Scientist: The target is the mitochondrial ATP synthase gamma subunit (ATPC) of Arabidopsis thaliana.

Target sequence: ISTQVVRNRMKSVKNIQKITKAMKMVAASKLRAVQGRAENSRGLWQPFTALLGDNPSIDVKKSVVVTLSSDKGLCGGINSTVVKVSRALYKLNAGPEKEVQFVIVGEKAKAIMFRDSKNDIVLSVTELNKNPLNYAQVSVLADDILKNVEFDALRIVYNKFHSVVAFLPTVSTVLSPEIIEKESEIGGKLGELDSYEIEGGETKGEILQNLAEFQFSCVMFNAVLENACSEMGARMSAMDSSSRNAGEMLDRLTLTYNRTRQASITTELIEIISGASALEAAK

Starting nanobody, numbered sequentially: EVQLVESGGGVVQPGRSLRLSCAASGFTFSDYAMHWVRQAPGKGLEWIGNIYYSGSTFYNPSLKSLVTISRDDSTNTLYLQMNSLRAEDTAIYYCARLPKYYSWSGYRLSFDYWGKGTLVTVSS

A model of the two together, with the target as the first chain:
Amino acid sequence: ISTQVVRNRMKSVKNIQKITKAMKMVAASKLRAVQGRAENSRGLWQPFTALLGDNPSIDVKKSVVVTLSSDKGLCGGINSTVVKVSRALYKLNAGPEKEVQFVIVGEKAKAIMFRDSKNDIVLSVTELNKNPLNYAQVSVLADDILKNVEFDALRIVYNKFHSVVAFLPTVSTVLSPEIIEKESEIGGKLGELDSYEIEGGETKGEILQNLAEFQFSCVMFNAVLENACSEMGARMSAMDSSSRNAGEMLDRLTLTYNRTRQASITTELIEIISGASALEAAK
Amino acid sequence: EVQLVESGGGVVQPGRSLRLSCAASGFTFSDYAMHWVRQAPGKGLEWIGNIYYSGSTFYNPSLKSLVTISRDDSTNTLYLQMNSLRAEDTAIYYCARLPKYYSWSGYRLSFDYWGKGTLVTVSS
């Protein structure tokens, strides 16, 4: 192996190391920009979820799984994880007289699920994170989903951000107003809603519809932010690993280069004296 | 080619009923939620309601008691039944379809196909 071949390979590995370090820093910057917003959005909606329910085990006729994924790769296992959970939910909720459908957000889950779940996909949206997200924009997406998708329970699957090295696959459930009303008749926390009298022109049904729509918008907003954080954290980790691996390869190539160069000098001296064949450096 | 053709419009007296039809072709009608939208003279578009691929419906709350949407997947036809018509229901009525697969624009999703409309005039 010539010293020129080793040197050229060292150049390529050094360039890869430089690129992966830059990609890590971009992901770190994006994570810092969104992390506080994701964390702050967690607590705002808990009282509504506690009142309206997010029971993933509730038995309903029509479940819709909203799978949140990224549009870009190089983010570890965040996309394969939400697909795996979404398929598990399908198996748990499908059956005679029960229907499960998917709403897919993001290119990566779409690509994976399109091959074997195409007939169960009722809506697919890509490029959600192309621009910075705010509540108004996510609430418009939530409204578009509600206009196109019929459900008894929506199950939003996303990766909740824990740290740059950890994310938690999470399912949040939003129930239709019809299911919420049934659960309130059975008793539990929703029964407390029946004990309140509401003055004015609004009915209980209109109030439940408005609350369910608001709950869905809020849960979607948090889920989108959480998944964006997890994507950036996973990308940081993947780029850090790739950069360290490139650095280790560069170190090994440097050693090979030095050995090859030493062997070439030795071989040139032997050839001058004896005309013998070149000796190659050990690998 | 996707086509949506509305029919059944015309002049009708206040208090009467009218049924509009929308003939669909060029796509798998049974896979889509379908929508009705109207535009009164000089006004913006008003969403009336939809019917899901299962046959379930969801209506604009202000119109819920006045309209019924139905579909017949065997004939690829969407229907709008309107009752107790009033002068303010005078409008061009459109049937429309939303895409199933799209890139999000930051704005409310636009209908990707709709018909030319059918005029309903409610006058005494």

The structures and effects discussed here are computed predictions, so real binding may differ.

Is binding preserved in the variant with Y53->H and Y107->T?

Colleague: No, predicted binding is greatly reduced. In CDR2, Y53 hydrogen-bonds to target Q101 and rests against target V122, while Y107 in CDR3 only grazes target V140 and D144. The variant has no reliable placement, so contacts cannot tell us which edit is responsible. The starting design remains the reference.

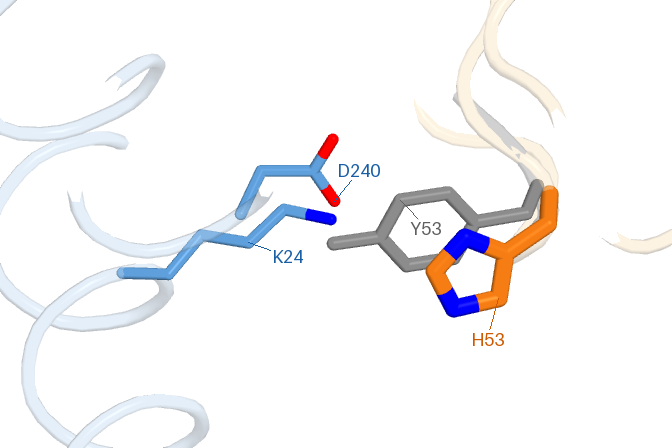
Y53->H near target K24 and D240, with the old binder overlaid on the new pose, the old side chain gray, the new one orange and target residues blue. Throughout, dashed lines are the polar contacts of just the one model drawn; the description keeps to bonds found in a majority of the models.

Scientist: Verdict on L98->V, P99->T and Y107->T?

Colleague: Strongly detrimental, by prediction. All three sit in CDR3, where L98 packs against target N148 and P99 brushes target L123. Shortening the leucine and removing a rigid proline might unsettle the loop, but the new pose is too uncertain to show that.

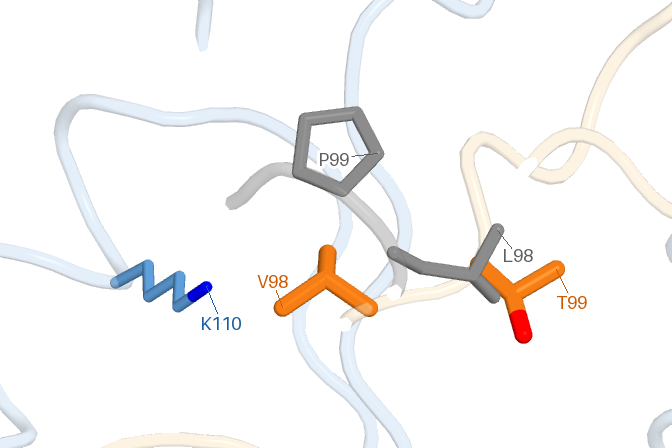
L98->V and P99->T with target K110, the old binder overlaid on the new pose.

Scientist: If a variant with A33->S, L98->Y and Y107->T were built, would it beat the reference?

Colleague: Probably not; they are predicted to be even. Y98 reaches beyond target N148 to L123 and D144, while S33 in CDR1 only grazes N148, as alanine does. Binder H35 gains a hydrogen bond to target N148, and binder W47 and F58 meet target K147. However, binder L109 loses target D144 and binder W104 loses target Q137, so the gains and losses may cancel. The reference stays.

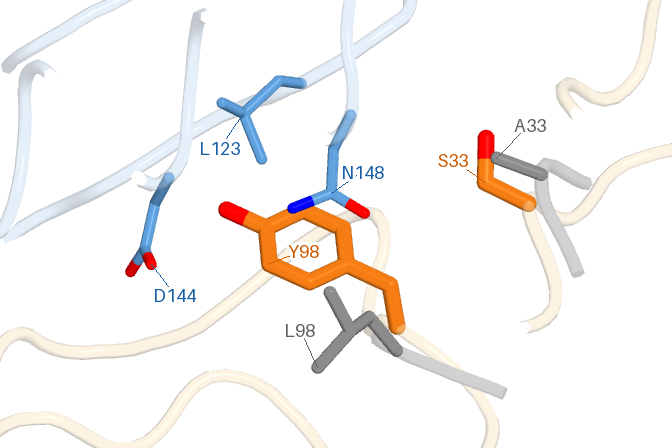
L98->Y and A33->S with target L123, D144 and N148.

Scientist: Do Y102->F, S103->T and Y107->T weaken or strengthen the grip?

Colleague: They weaken the predicted grip. In the reference, Y102 in CDR3 pairs backbone to backbone with S124 and T126 of a target strand, and binder S103 hydrogen-bonds to T126. In the variant the pose shifts: F102 pairs with target V122 and S124, T103 loses the hydrogen bond, and binder K100 no longer pairs with S124. That slip along the strand may be the cost, though no single edit can be blamed.

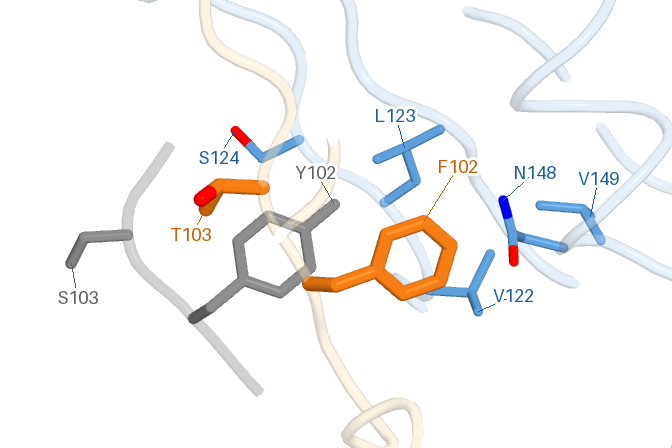
Y102->F and S103->T with target V122, L123, S124 and N148, the old binder overlaid on the new pose.

Scientist: Is binding preserved with A33->T, L98->I and Y107->T?

Colleague: Preserved and improved, in the prediction. Where alanine hardly reaches target N148, T33 packs against it and hydrogen-bonds to its backbone. I98 keeps leucine's contact with N148, and T107 stays peripheral. Binder H35, W47 and F58 again engage target N148 and K147, this time without losses elsewhere, which may explain the gain. This variant becomes the reference.

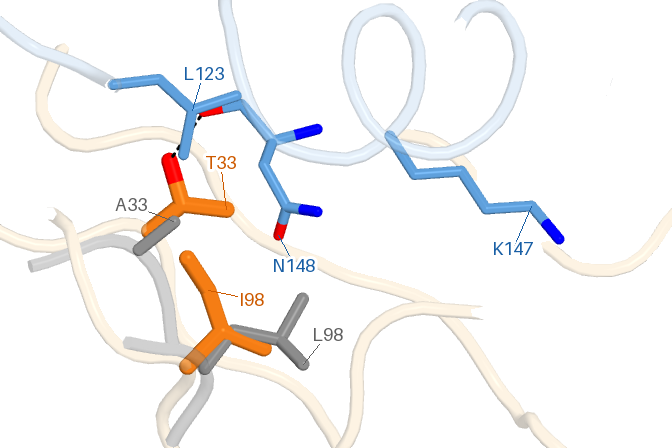
L98->I and A33->T with target L123, K147 and N148.

Scientist: Verdict on T33->S and I98->F?

Colleague: Predicted to be beneficial. S33 still packs against target N148 and hydrogen-bonds to it, though no longer to its backbone. F98 keeps N148 and adds target L123 and D144. The broad ring plausibly fills this space better than isoleucine, although the two edits are not separated. Both carry forward.

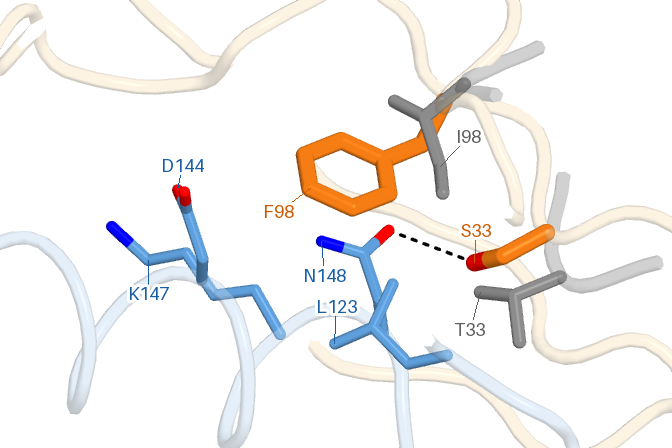
I98->F and T33->S with target L123, D144, K147 and N148.

Scientist: Would a variant with S33->T, Y53->H, L109->E and S110->P beat the reference?

Colleague: Most likely yes, as modelled. T33 regains the hydrogen bond to the backbone of target N148. Yet H53 gives up tyrosine's bond to target Q101 and merely skims that residue and E99. In CDR3, L109's backbone bond and S110's faint contact with target D144 disappear, and neither replacement has a steady partner. The contacts are mostly losses and do not explain the improvement. This is the new reference.

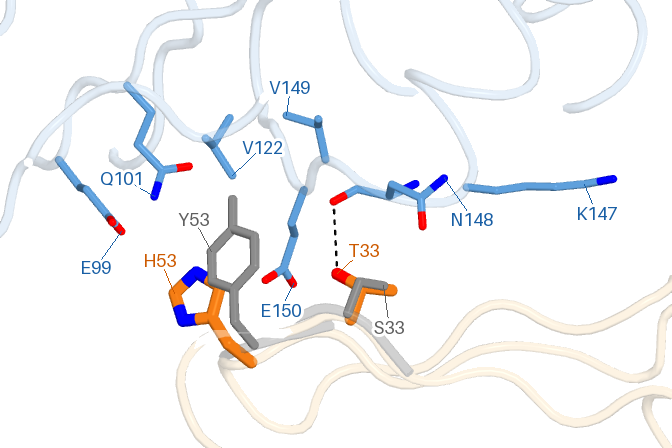
Y53->H and S33->T with target E99, Q101, V122 and N148.

Scientist: Does S30->D weaken or strengthen the grip?

Colleague: Neither; the expected grip is essentially unchanged. This CDR1 position makes no lasting target contact as serine or aspartate, which may be why the charge matters little. Elsewhere, binder K64 gains a salt bridge to target E206, but binder R108 nears the like-charged target K147, and binder H35 and W104 lose some packing. The edit is not kept.

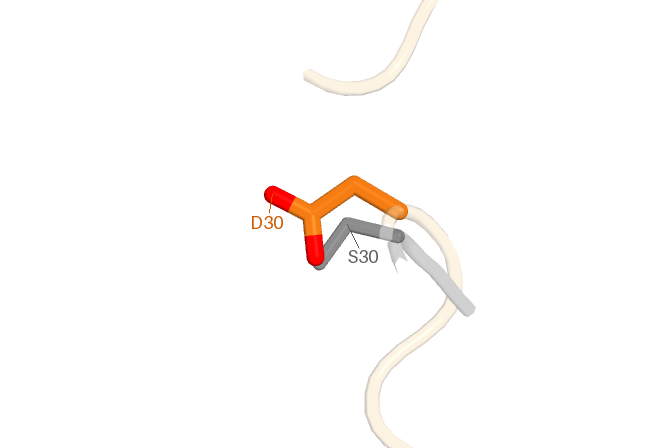
S30->D, with no target residue near enough to draw.

Scientist: Is binding preserved in the H53->R variant?

Colleague: Preserved and improved, according to the prediction. Histidine brushes target E99 and Q101, and arginine brushes target Q101 and V122. A long, positive side chain might suit the nearby target glutamates, but no salt bridge appears, so the contacts leave the reason open. R53 joins the reference.

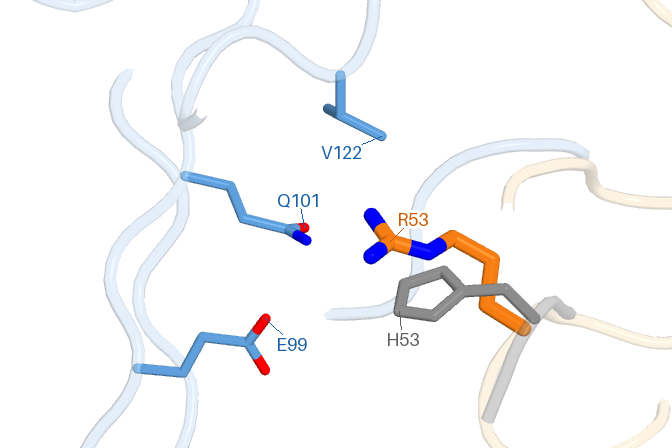
H53->R with target E99, Q101 and V122.

Scientist: Verdict on F98->Y?

Colleague: Detrimental to predicted binding. Both rings lie against target L123, D144 and N148, but binder Y102 loses a hydrogen bond it makes to D144 in the reference. The added hydroxyl may disturb that polar arrangement or be costly to bury. F98 stays.

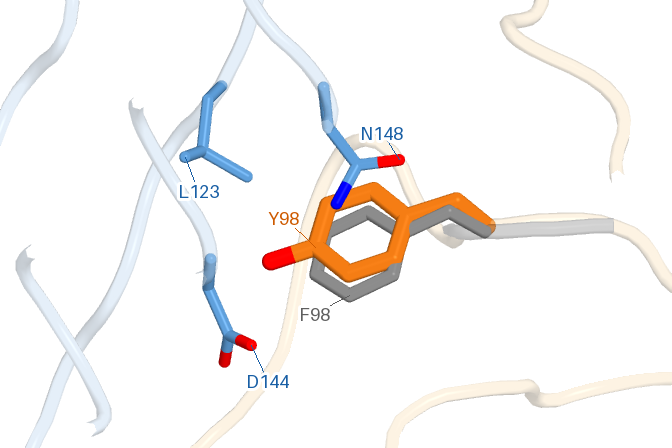
F98->Y with target L123, D144 and N148.

Scientist: If a variant with R53->H, S56->R and P110->S were built, would it outdo the reference?

Colleague: Probably not; it is expected to fall short. In CDR2, the small S56 hydrogen-bonds to target E150, whereas R56 only skims E150 and Q209, so an opposite charge does not guarantee a salt bridge. H53 and S110 have no steady partners. Binder Y52 loses target V149, and binder R108 loses its salt bridge to target D144. Binder E109 pairs with target K147 but also approaches the like-charged D143. Any of the edits could contribute, and none is kept.

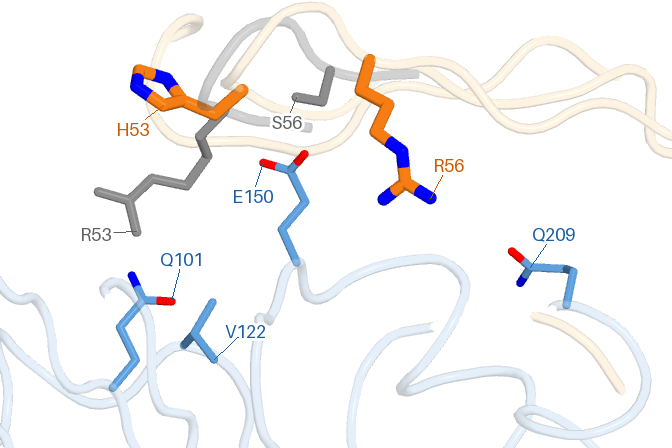
S56->R and R53->H with target Q101, V122, E150 and Q209.

Scientist: Does Y102->E loosen or tighten the grip?

Colleague: It greatly loosens the predicted grip. Besides pairing with the strand, Y102 lies against target L123 and V125 and hydrogen-bonds to target D144. With glutamate, no dependable pose emerges. Presumably a negative charge is a poor substitute for a ring beside hydrophobic residues and an aspartate. Y102 stays.

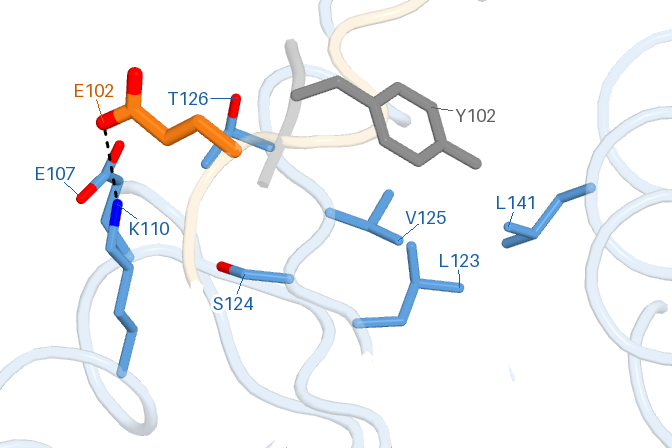
Y102->E with target L123, S124, V125 and T126, the old binder overlaid on the new pose.

Scientist: Is binding preserved with R53->Y, P110->S and Y113->V?

Colleague: Not quite; predicted binding is slightly reduced. Y53 restores the hydrogen bond to target Q101 and the packing against V122, so more contact here does not ensure a better design. S110 grazes target D144, and CDR3 position 113 has no steady contact either way. Binder R108 again loses its salt bridge to D144, which may outweigh the gain. The reference is unchanged.

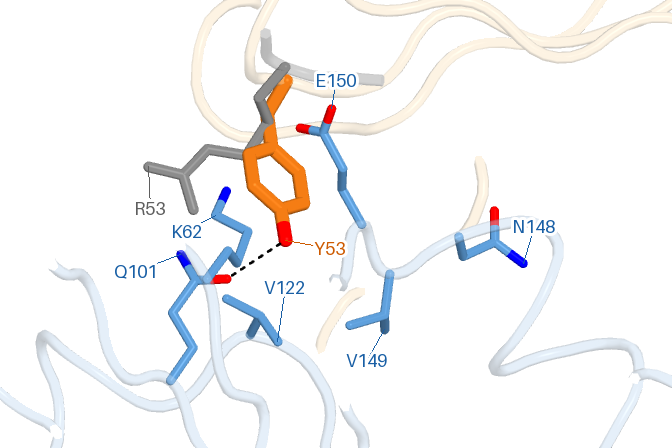
R53->Y with target K62, Q101, V122 and E150.

Scientist: Verdict on T33->V, R53->H and P110->S?

Colleague: Slightly detrimental, as computed. Valine resembles threonine in shape and still packs against target N148, but has no hydroxyl to bond with its backbone. H53 only brushes target Q101, S110 grazes target D144, and binder R108's salt bridge is lost. Every P110->S variant shares that loss, so proline may help position R108 in this version of the loop, although the starting design forms the bridge with serine. These edits are not kept.

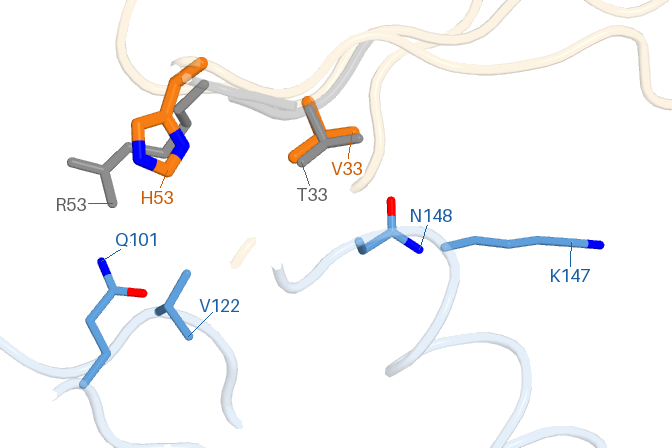
T33->V and R53->H with target Q101, V122, K147 and N148.

Scientist: Which design comes out best overall?

Colleague: The one carrying A33->T, Y53->R, L98->F, Y107->T, L109->E and S110->P. It is predicted to bind far better than the start, with a confidently modelled interface.

Its sequence: EVQLVESGGGVVQPGRSLRLSCAASGFTFSDYTMHWVRQAPGKGLEWIGNIYRSGSTFYNPSLKSLVTISRDDSTNTLYLQMNSLRAEDTAIYYCARFPKYYSWSGTREPFDYWGKGTLVTVSS

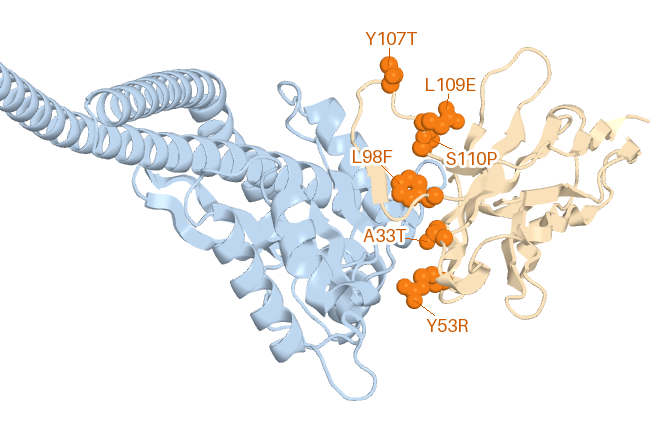
The whole final complex, with the target pale blue, the binder pale orange and side chains that differ from the start as orange spheres.

Scientist: What does this target want from a binder?

Colleague: The predictions favor a CDR3 whose backbone, at K100, Y102 and W104, pairs with target S124 and T126. Aromatic side chains cover the surrounding surface: Y101 on target F114, Y102 on target L123 and V125, and W104 on target V125, L128, V140 and L141. At binder position 98 they prefer phenylalanine to tyrosine, spanning target L123, D144 and N148, while binder R108 offers D144 a positive partner.

They also favor close engagement of target K147 to E150, through hydrogen bonds from binder T33, H35, N50, Y52, S54 and S56 and packing from binder W47, Y52 and F58. Small hydroxyl-bearing side chains appear to suit binder positions 33 and 56, and proline position 110, though those positions only change alongside others. Arginine beats histidine at 53 despite little direct contact.

The clearest things to avoid in the binder are glutamate at 102 and a hydroxyl on the ring at 98. The predictions also disfavor combinations that shift the strand pairing or break the salt bridge between binder R108 and target D144.